# Mutating a minibinder against an Apea-like HEPN domain protein

The target is an Apea-like HEPN domain-containing protein from Gammaproteobacteria.

Target sequence: MNGAIFRQLNIPVELATEFLAVFSRMEYALKSTEFADGGPARVDPAWDRFANHIHERFTQLEDEHLAEAAKFLLEQRPRKQVLRDGRLQFVEQELEQGQRSTQQLLKMVRTVRNNLFHGGKYSPDGEVELGRNEHLIAASLEILKQCRRLHEGVLNSYER

Starting binder sequence: QLEDLSIEDLKILIIAAISDSDFDEVEKLEDADIDSETAEELLDFFEKYFGNVDTPEARRIREILRRAAQ

Modelled complex:
């Protein structure tokens, strides 16, 4: 993967790089805390458990920037990559009933990250509106930055 | 028209190598013939986000960058 893909998708390369680096650092931070899933052969970050753990504190945050980012991600949701009939497709995501909003948000953030890693193989979400991809990335970065501060162990692990 | 990898491209290689445990990306980093000033910036970036990562690919990336920075 290289920066040329981000330029084709009208994404500022430095913003995309920061988001990807922050996301990866966050994954390693989660795996260094109670939010690790797996066994002797493999460790995965437990994003859903983390989201549910921090949910109450997340909903109590009074930050207009955060509220706008969250609203955008839930209302203008990134499409999800799926395999249908052996072919890669992008589909609209539905919000699952019974999931807390923080869990839904972090699923959207993970979708944005996954789409960036695979974005050069197919047509983008389409720039229906100028700057949509940039907005998705900036909103996702804001969510990550706010969430990592809501658990002392994760924050300490992230900052080391 | 051939283009050299930008520093942002090299950062993306590092992220991919760490995130996916991908030695192909580490090999591309090694083959990039990074100058010392670029290597120092990449090392600062690496230590900022991945300084506590102790995997085989992270150790190799650190070796490559430290050698190139000297």
């Amino acid at each position: 993967m290289n920066g040329a893909i981000f330029r084709q998708l009208n994404i500022p390369v430095e913003l995309a790089t920061e988001f990807l680096a922050v996301f990866s650092r966050m994954e390693y931070a989660l795996k260094s805390t109670e939010f690790a899933d797996g066994g002797p052969a493999r460790v995965d970050p437990a994003w859903d458990r983390f989201a549910n753990h921090i949910h109450e504190r997340f909903t109590q945050l009074e930050d207009e920037h955060l509220a706008e980012a969250a609203k955008f991600l839930l209302e203008q949701r990134p499409r999800k990559q799926v395999l249908r009939d052996g072919r890669l497709q992008f589909v609209e995501q539905e919000l699952e009933q019974g999931q807390r909003s923080t869990q839904q948000l972090l699923k959207m953030v993970r979708t944005v990250r996954n789409n960036l890693f695979h974005g050069g193989k197919y047509s983008p979400d389409g720039e229906v509106e100028l700057g949509r991809n940039e907005h998705l990335i900036a909103a996702s970065l804001e969510i990550l930055k706010q969430c990592r501060r809501l658990h002392e162990g994760v924050l300490n692990s992230y900052e080391r | 028209q051939l283009e050299d990898l930008s520093i942002e491209d090299l950062k993306i290689l590092i992220i991919a190598a760490i995130s996916d445990s991908d030695f192909d990306e580490v090999e591309k980093l090694e083959d990039a013939d990074i100058d010392s000033e670029t290597a120092e910036e990449l090392l600062d970036f690496f230590e900022k986000y991945f300084g506590n990562v102790d995997t085989p690919e992270a150790r190799r990336i650190r070796e490559i960058l430290r050698r190139a920075a000297q």

All structures and outcomes here are computed predictions about the binding interface, not measurements.

## D4A, I15L and Y49H

In the starting binder, I15 lies against target L20, A21 and F117. Binder Y49 touches target A21 and makes a backbone hydrogen bond to R25, while binder D4 has no lasting contact. Are D4A, I15L and Y49H together expected to enhance or reduce affinity?

Prediction: Expected to reduce it greatly. No reliable binding pose emerges, and the blame cannot be assigned to one mutation. The starting design remains the current lead.

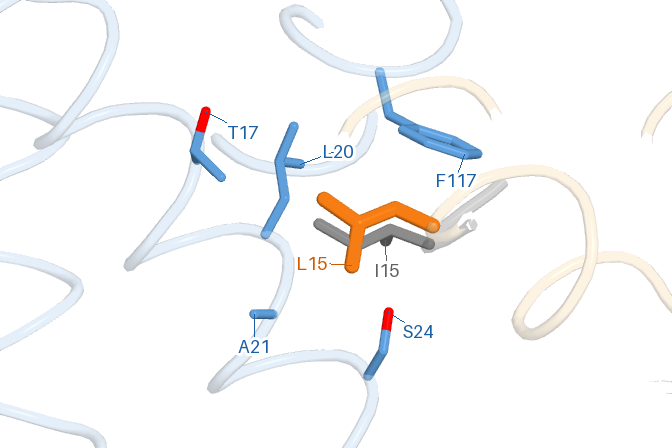
Binder I15L near target T17, L20, A21, S24 and F117, with the old side chain gray, the new one orange and target residues blue. The close-ups each come from a single predicted structure, whose polar contacts are dashed; some don't hold up in repeat predictions, and the text doesn't count them.

## F45Y

F45, in the binder's third helix, rests on target A21. Is F45Y a gain, a loss or neutral for binding?

Prediction: A large loss. The binder can no longer be placed with confidence. Tyrosine adds only a hydroxyl, which suggests a snug site with no room or partner for a polar group.

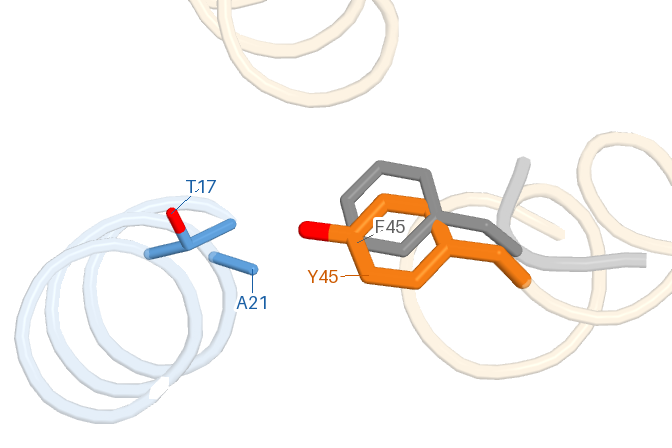
Binder F45Y beside target T17 and A21.

## S19D

S19, in the binder's first helix, hydrogen-bonds to target S24 and touches F117. If S19D goes in, is the complex more or less stable?

Prediction: More stable. Aspartate keeps both contacts and adds a salt bridge to target R113, the likely source of the gain. This mutant becomes the current lead.

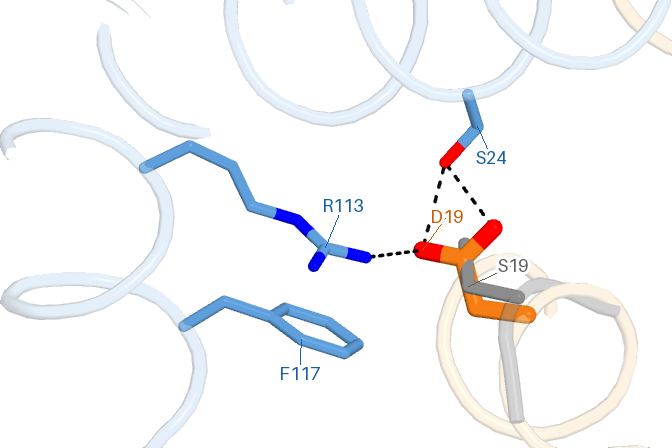
Binder S19D with target S24, R113 and F117.

## F45V

In the current lead, F45 sits against target T17 and A21. Could you tell me whether F45V improves affinity?

Prediction: No, affinity drops sharply, and no convincing complex forms. Valine is probably too short to fill the ring's space. With tyrosine also failing, both size and nonpolar character seem to matter here.

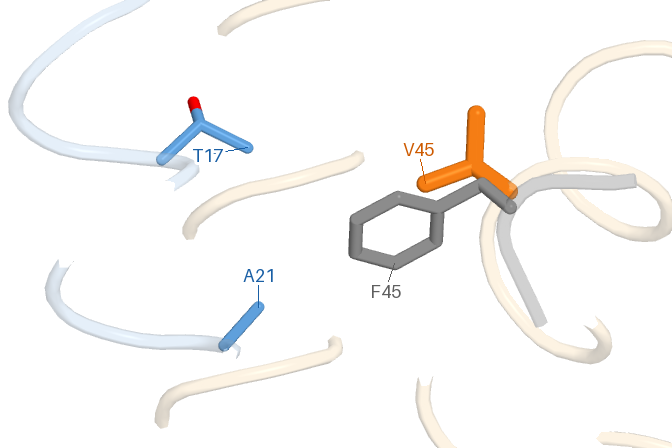
Binder F45V beside target T17 and A21.

## D9T

D9, in the binder's first helix, touches target N2 and hydrogen-bonds to the backbone of G3. Is D9T expected to be affinity-enhancing or affinity-reducing?

Prediction: Expected to be reducing. Threonine preserves both interactions, although binder I12 loses touch with target N2. The contacts do not clearly explain the decline.

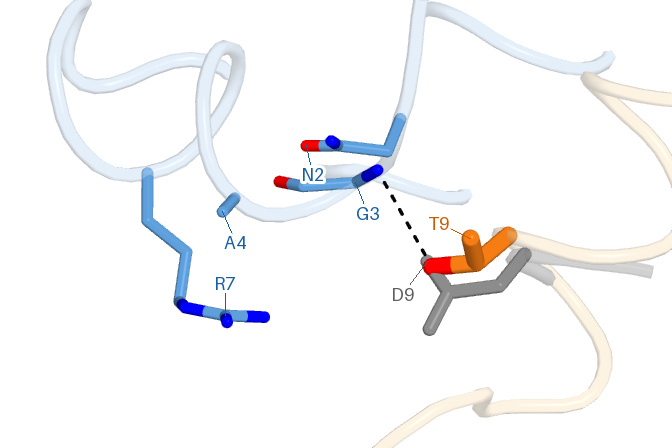
Binder D9T near target N2, G3, A4 and R7.

## N52D

N52, in a binder loop, hydrogen-bonds to target R25 and leans on R160. Does N52D count as a gain, a loss or neutral for binding?

Prediction: Gain. D52 gives up target R160 but forms a salt bridge with R25 and a backbone hydrogen bond to Y28. A charged group of similar shape probably suits that arginine better than a neutral amide. N52D joins S19D in the current lead.

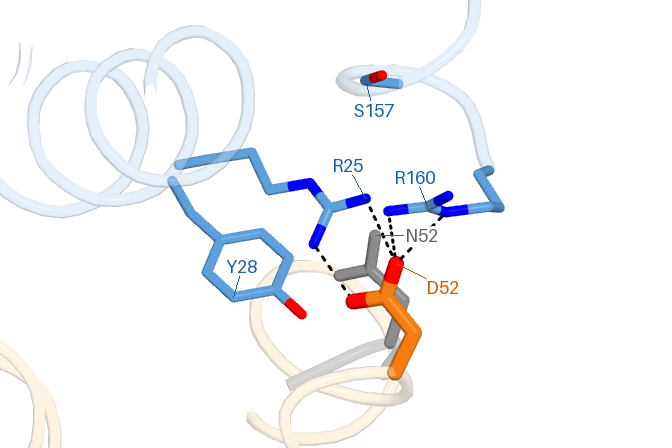
Binder N52D among target R25, Y28, S157 and R160.

## A16Y, D19S and F50I

Binder A16 touches target F117, binder D19 engages target S24, R113 and F117, and binder F50 rests on target S24. With A16Y, D19S and F50I, is the complex more or less stable?

Prediction: Far less stable, with no dependable pose. Serine cannot keep the salt bridge to target R113. Crowding at binder position 16 and the missing ring at 50 may add to the damage.

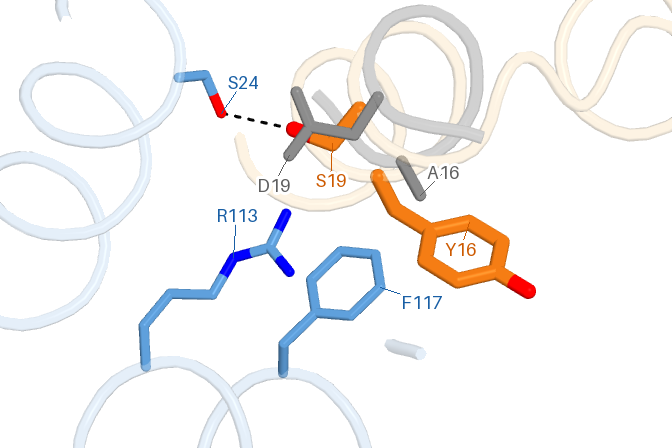
Binder D19S and A16Y with target S24, R113 and F117.

## I12L

I12, in the binder's first helix, nestles against target N2 and F6. Would you tell me whether I12L improves affinity?

Prediction: No, affinity is about steady. Leucine keeps those neighbors and also reaches target M1 and T17, while binder D20 settles against target F117. The wider contact brings no clear advantage, so the current lead keeps I12.

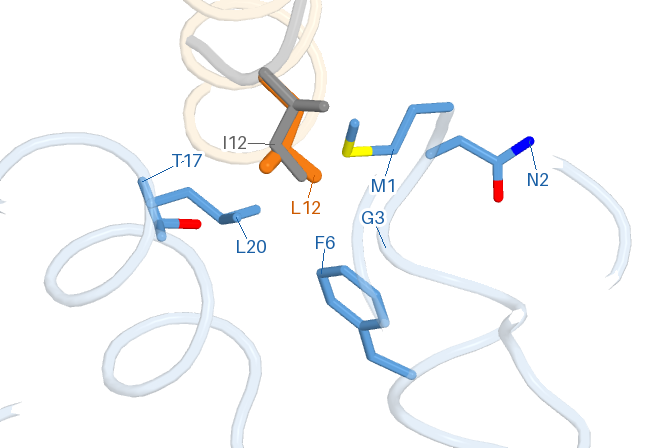
Binder I12L among target M1, N2, F6 and T17.

## D9E, A16L and K28E

Binder D9 hydrogen-bonds to the backbone of target G3, and binder A16 touches target F117. K28, in the binder's second helix, has no consistent partner. Should D9E, A16L and K28E together enhance or reduce affinity?

Prediction: Expected to reduce it. E9 touches target G3 and forms a salt bridge with R7, L16 stays against target F117, and E28 grazes target N2, which binder I12 leaves. The larger residue at 16 may cost more than the salt bridge returns, but this mutant cannot separate the effects.

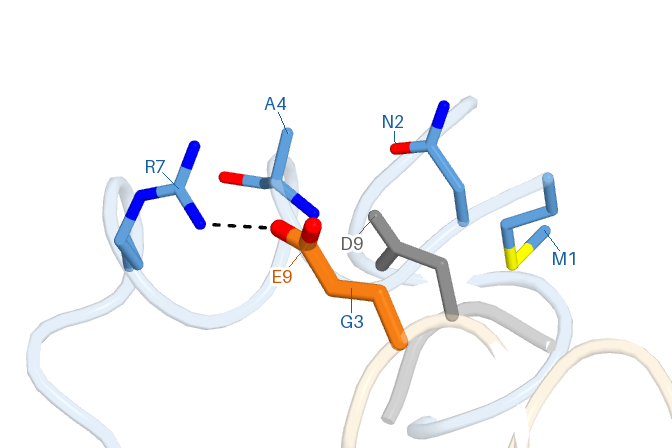
Binder D9E near target N2, G3 and R7.

## E8L, I12H and D52A

Binder E8 touches target V13 and the like-charged E14, and hydrogen-bonds to T17. Binder I12 meets target N2 and F6, and binder D52 bonds with target R25 and Y28. Is combining E8L, I12H and D52A a gain, a loss or neutral for binding?

Prediction: A large loss. The binder's placement becomes uncertain. Losing a hydrogen-bonding side chain and a salt bridge, while putting a polar ring at a hydrophobic contact, plausibly outweighs any relief from charge repulsion.

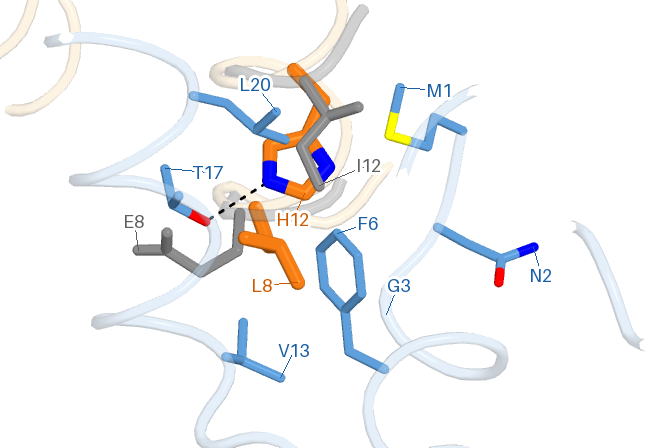
Binder I12H and E8L near target N2, F6, V13 and T17.

## D9E

Binder D9 hydrogen-bonds to the backbone of target G3. If D9E goes in alone, is the complex more or less stable?

Prediction: About equally stable, so D9 stays. Glutamate keeps the bond and rests against G3. Binder I12 loses target N2 here too, so that loss alone is unlikely to explain D9T; the negative charge may matter more. Suspicion in the earlier D9E combination shifts toward A16L or K28E.

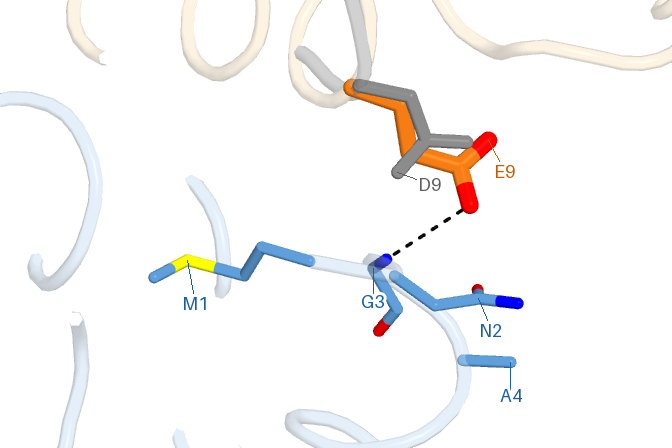
Binder D9E beside target M1, N2, G3 and A4.

## D9T, I12A and Y49H

Binder D9 bonds to target G3, and binder I12 touches target N2 and F6. Binder Y49 covers target A21 and V22, with a backbone hydrogen bond to R25. Could you say whether D9T, I12A and Y49H together improve affinity?

Prediction: No, affinity falls steeply, leaving no trustworthy pose. D9T is already unfavorable alone, and the smaller residues at 12 and 49 probably remove hydrophobic contact as well.

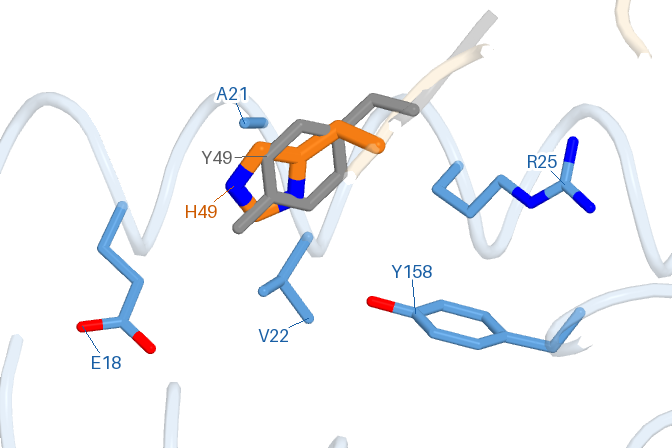
Binder Y49H near target E18, A21, V22, R25 and Y158.

## I12L, D20L and E25R

Binder I12 contacts target N2 and F6, binder D20 only brushes target F117, and binder E25, in the second helix, has no regular contact. Are I12L, D20L and E25R expected to enhance or reduce affinity?

Prediction: Expected to enhance it. Binder L12 adds target M1 and T17, and binder L20 lies against target F117. Binder R25 skims target M1, while binder Y49 now leans on target R25. Since I12L alone is neutral, placing leucine beside the aromatic F117 is a plausible cause, though E25R or the combination may contribute. All three mutations enter the current lead.

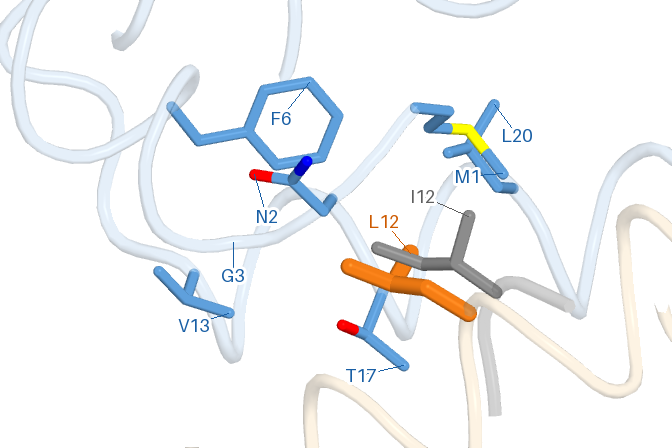
Binder I12L surrounded by target M1, N2, F6, V13 and T17.

## L20Y, R25W and F50G

Binder L20 touches target F117, binder R25 grazes target M1, and binder F50 rests on target S24. How would you label L20Y, R25W and F50G together for binding: gain, loss or neutral?

Prediction: A large loss, with no well-defined bound position. Glycine removes a ring and may loosen the third helix, while the new aromatic residues may fit poorly. Their separate effects are unknown.

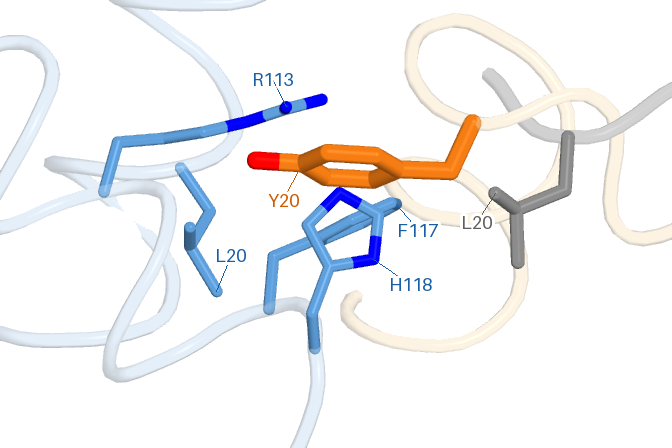
Binder L20Y, overlaid on the earlier design's pose, near target L20, R113, F117 and H118.

## A16I

A16, in the binder's first helix, now makes only glancing contact with target M1 and F117. Would A16I make the complex more or less stable?

Prediction: Less stable. Isoleucine presses against target F117, but binder L12 loses target M1. The extra bulk may disturb neighboring contacts, consistent with the poorer mutants carrying leucine or tyrosine here.

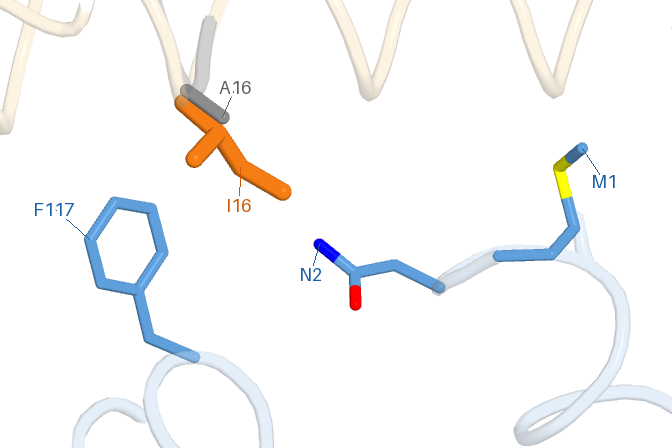
Binder A16I with target M1, N2 and F117.

## I15L, L20D and S36G

Binder I15 meets target L20 and A21, and binder L20 touches target F117. S36, in the binder's third helix, has no persistent contact. May I ask whether I15L, L20D and S36G together improve affinity?

Prediction: No, affinity drops. L15 keeps the same partners, G36 remains unengaged, and binder F45 gains target T17, but D20 only brushes target F117 and H118. Reduced hydrophobic contact is a likely factor, though the altered shape at 15 or glycine in a helix could also hurt.

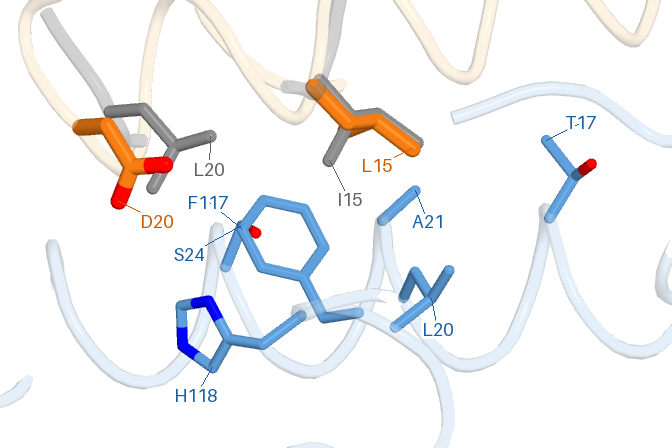
Binder I15L and L20D near target L20, A21, F117 and H118.

## E8R, R25K and F50H

Binder E8 hydrogen-bonds to target T17 and touches V13 and the similarly negative E14. Binder R25 skims target M1, and binder F50 meets target S24. Are E8R, R25K and F50H expected to be affinity-enhancing or affinity-reducing?

Prediction: Expected to be strongly reducing. No credible pose remains, although arginine could in principle pair with target E14. Disturbing the T17 bond or making binder position 50 more polar may be responsible, but neither is isolated.

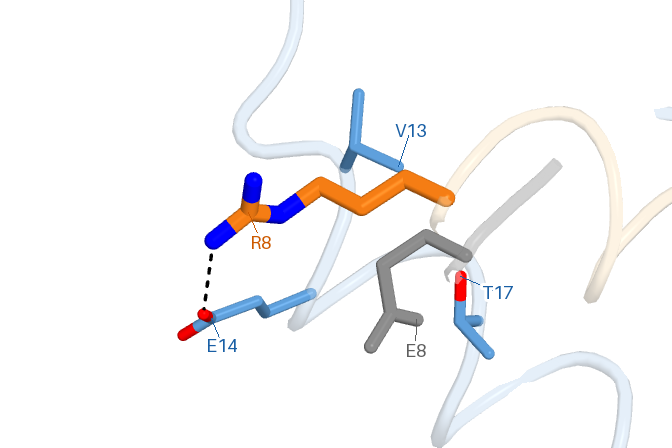
Binder E8R beside target V13, E14 and T17.

## L20V

Binder L20, in the first helix, lies against target F117. Is L20V a gain, a loss or neutral for binding?

Prediction: Loss. Valine still touches F117, so the contacts alone do not explain it. Leucine's longer reach or greater preference for helices may matter, and the current lead keeps it.

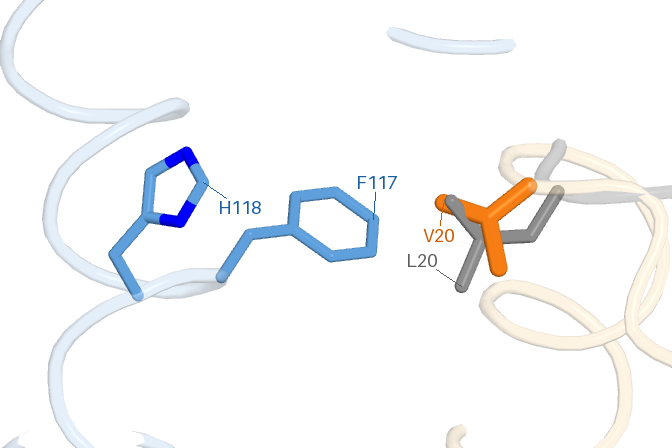
Binder L20V beside target F117 and H118.

## What does this target want from a binder?

The best design carries I12L, S19D, D20L, E25R and N52D. It is predicted to bind far better than the start, with a confidently modelled interface.

Final binder sequence: QLEDLSIEDLKLLIIAAIDLSDFDRVEKLEDADIDSETAEELLDFFEKYFGDVDTPEARRIREILRRAAQ

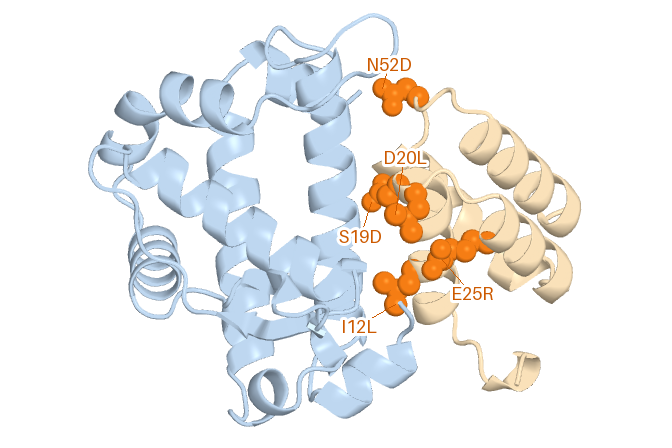
The final complex, with the target pale blue, the binder pale orange and side chains that differ from the start as orange spheres.

The predictions favor acidic residues facing the target's arginines: binder D19 for target R113 and binder D52 for target R25, each supported by a single mutation. At binder position 9, beside the backbone of target G3, either acid does better than threonine.

They also favor well-fitted hydrophobic side chains. On the binder's first helix, these are leucine or isoleucine at 12 against target F6, isoleucine at 15 against target L20 and A21, and leucine at 20 against target F117, with a small alanine at 16. On the third helix, phenylalanine at 45 suits target A21. Binder E8, Y49 and F50 look worth keeping, though they change only in combinations. Binder K11 and V53 touch target T17 and Y28, respectively, and remain untested.

The predictions argue against tyrosine or valine at binder position 45, added bulk at 16 and valine at 20. They also disfavor replacing several established interface residues at once, which often leaves the modelled binder without a clear place on the target.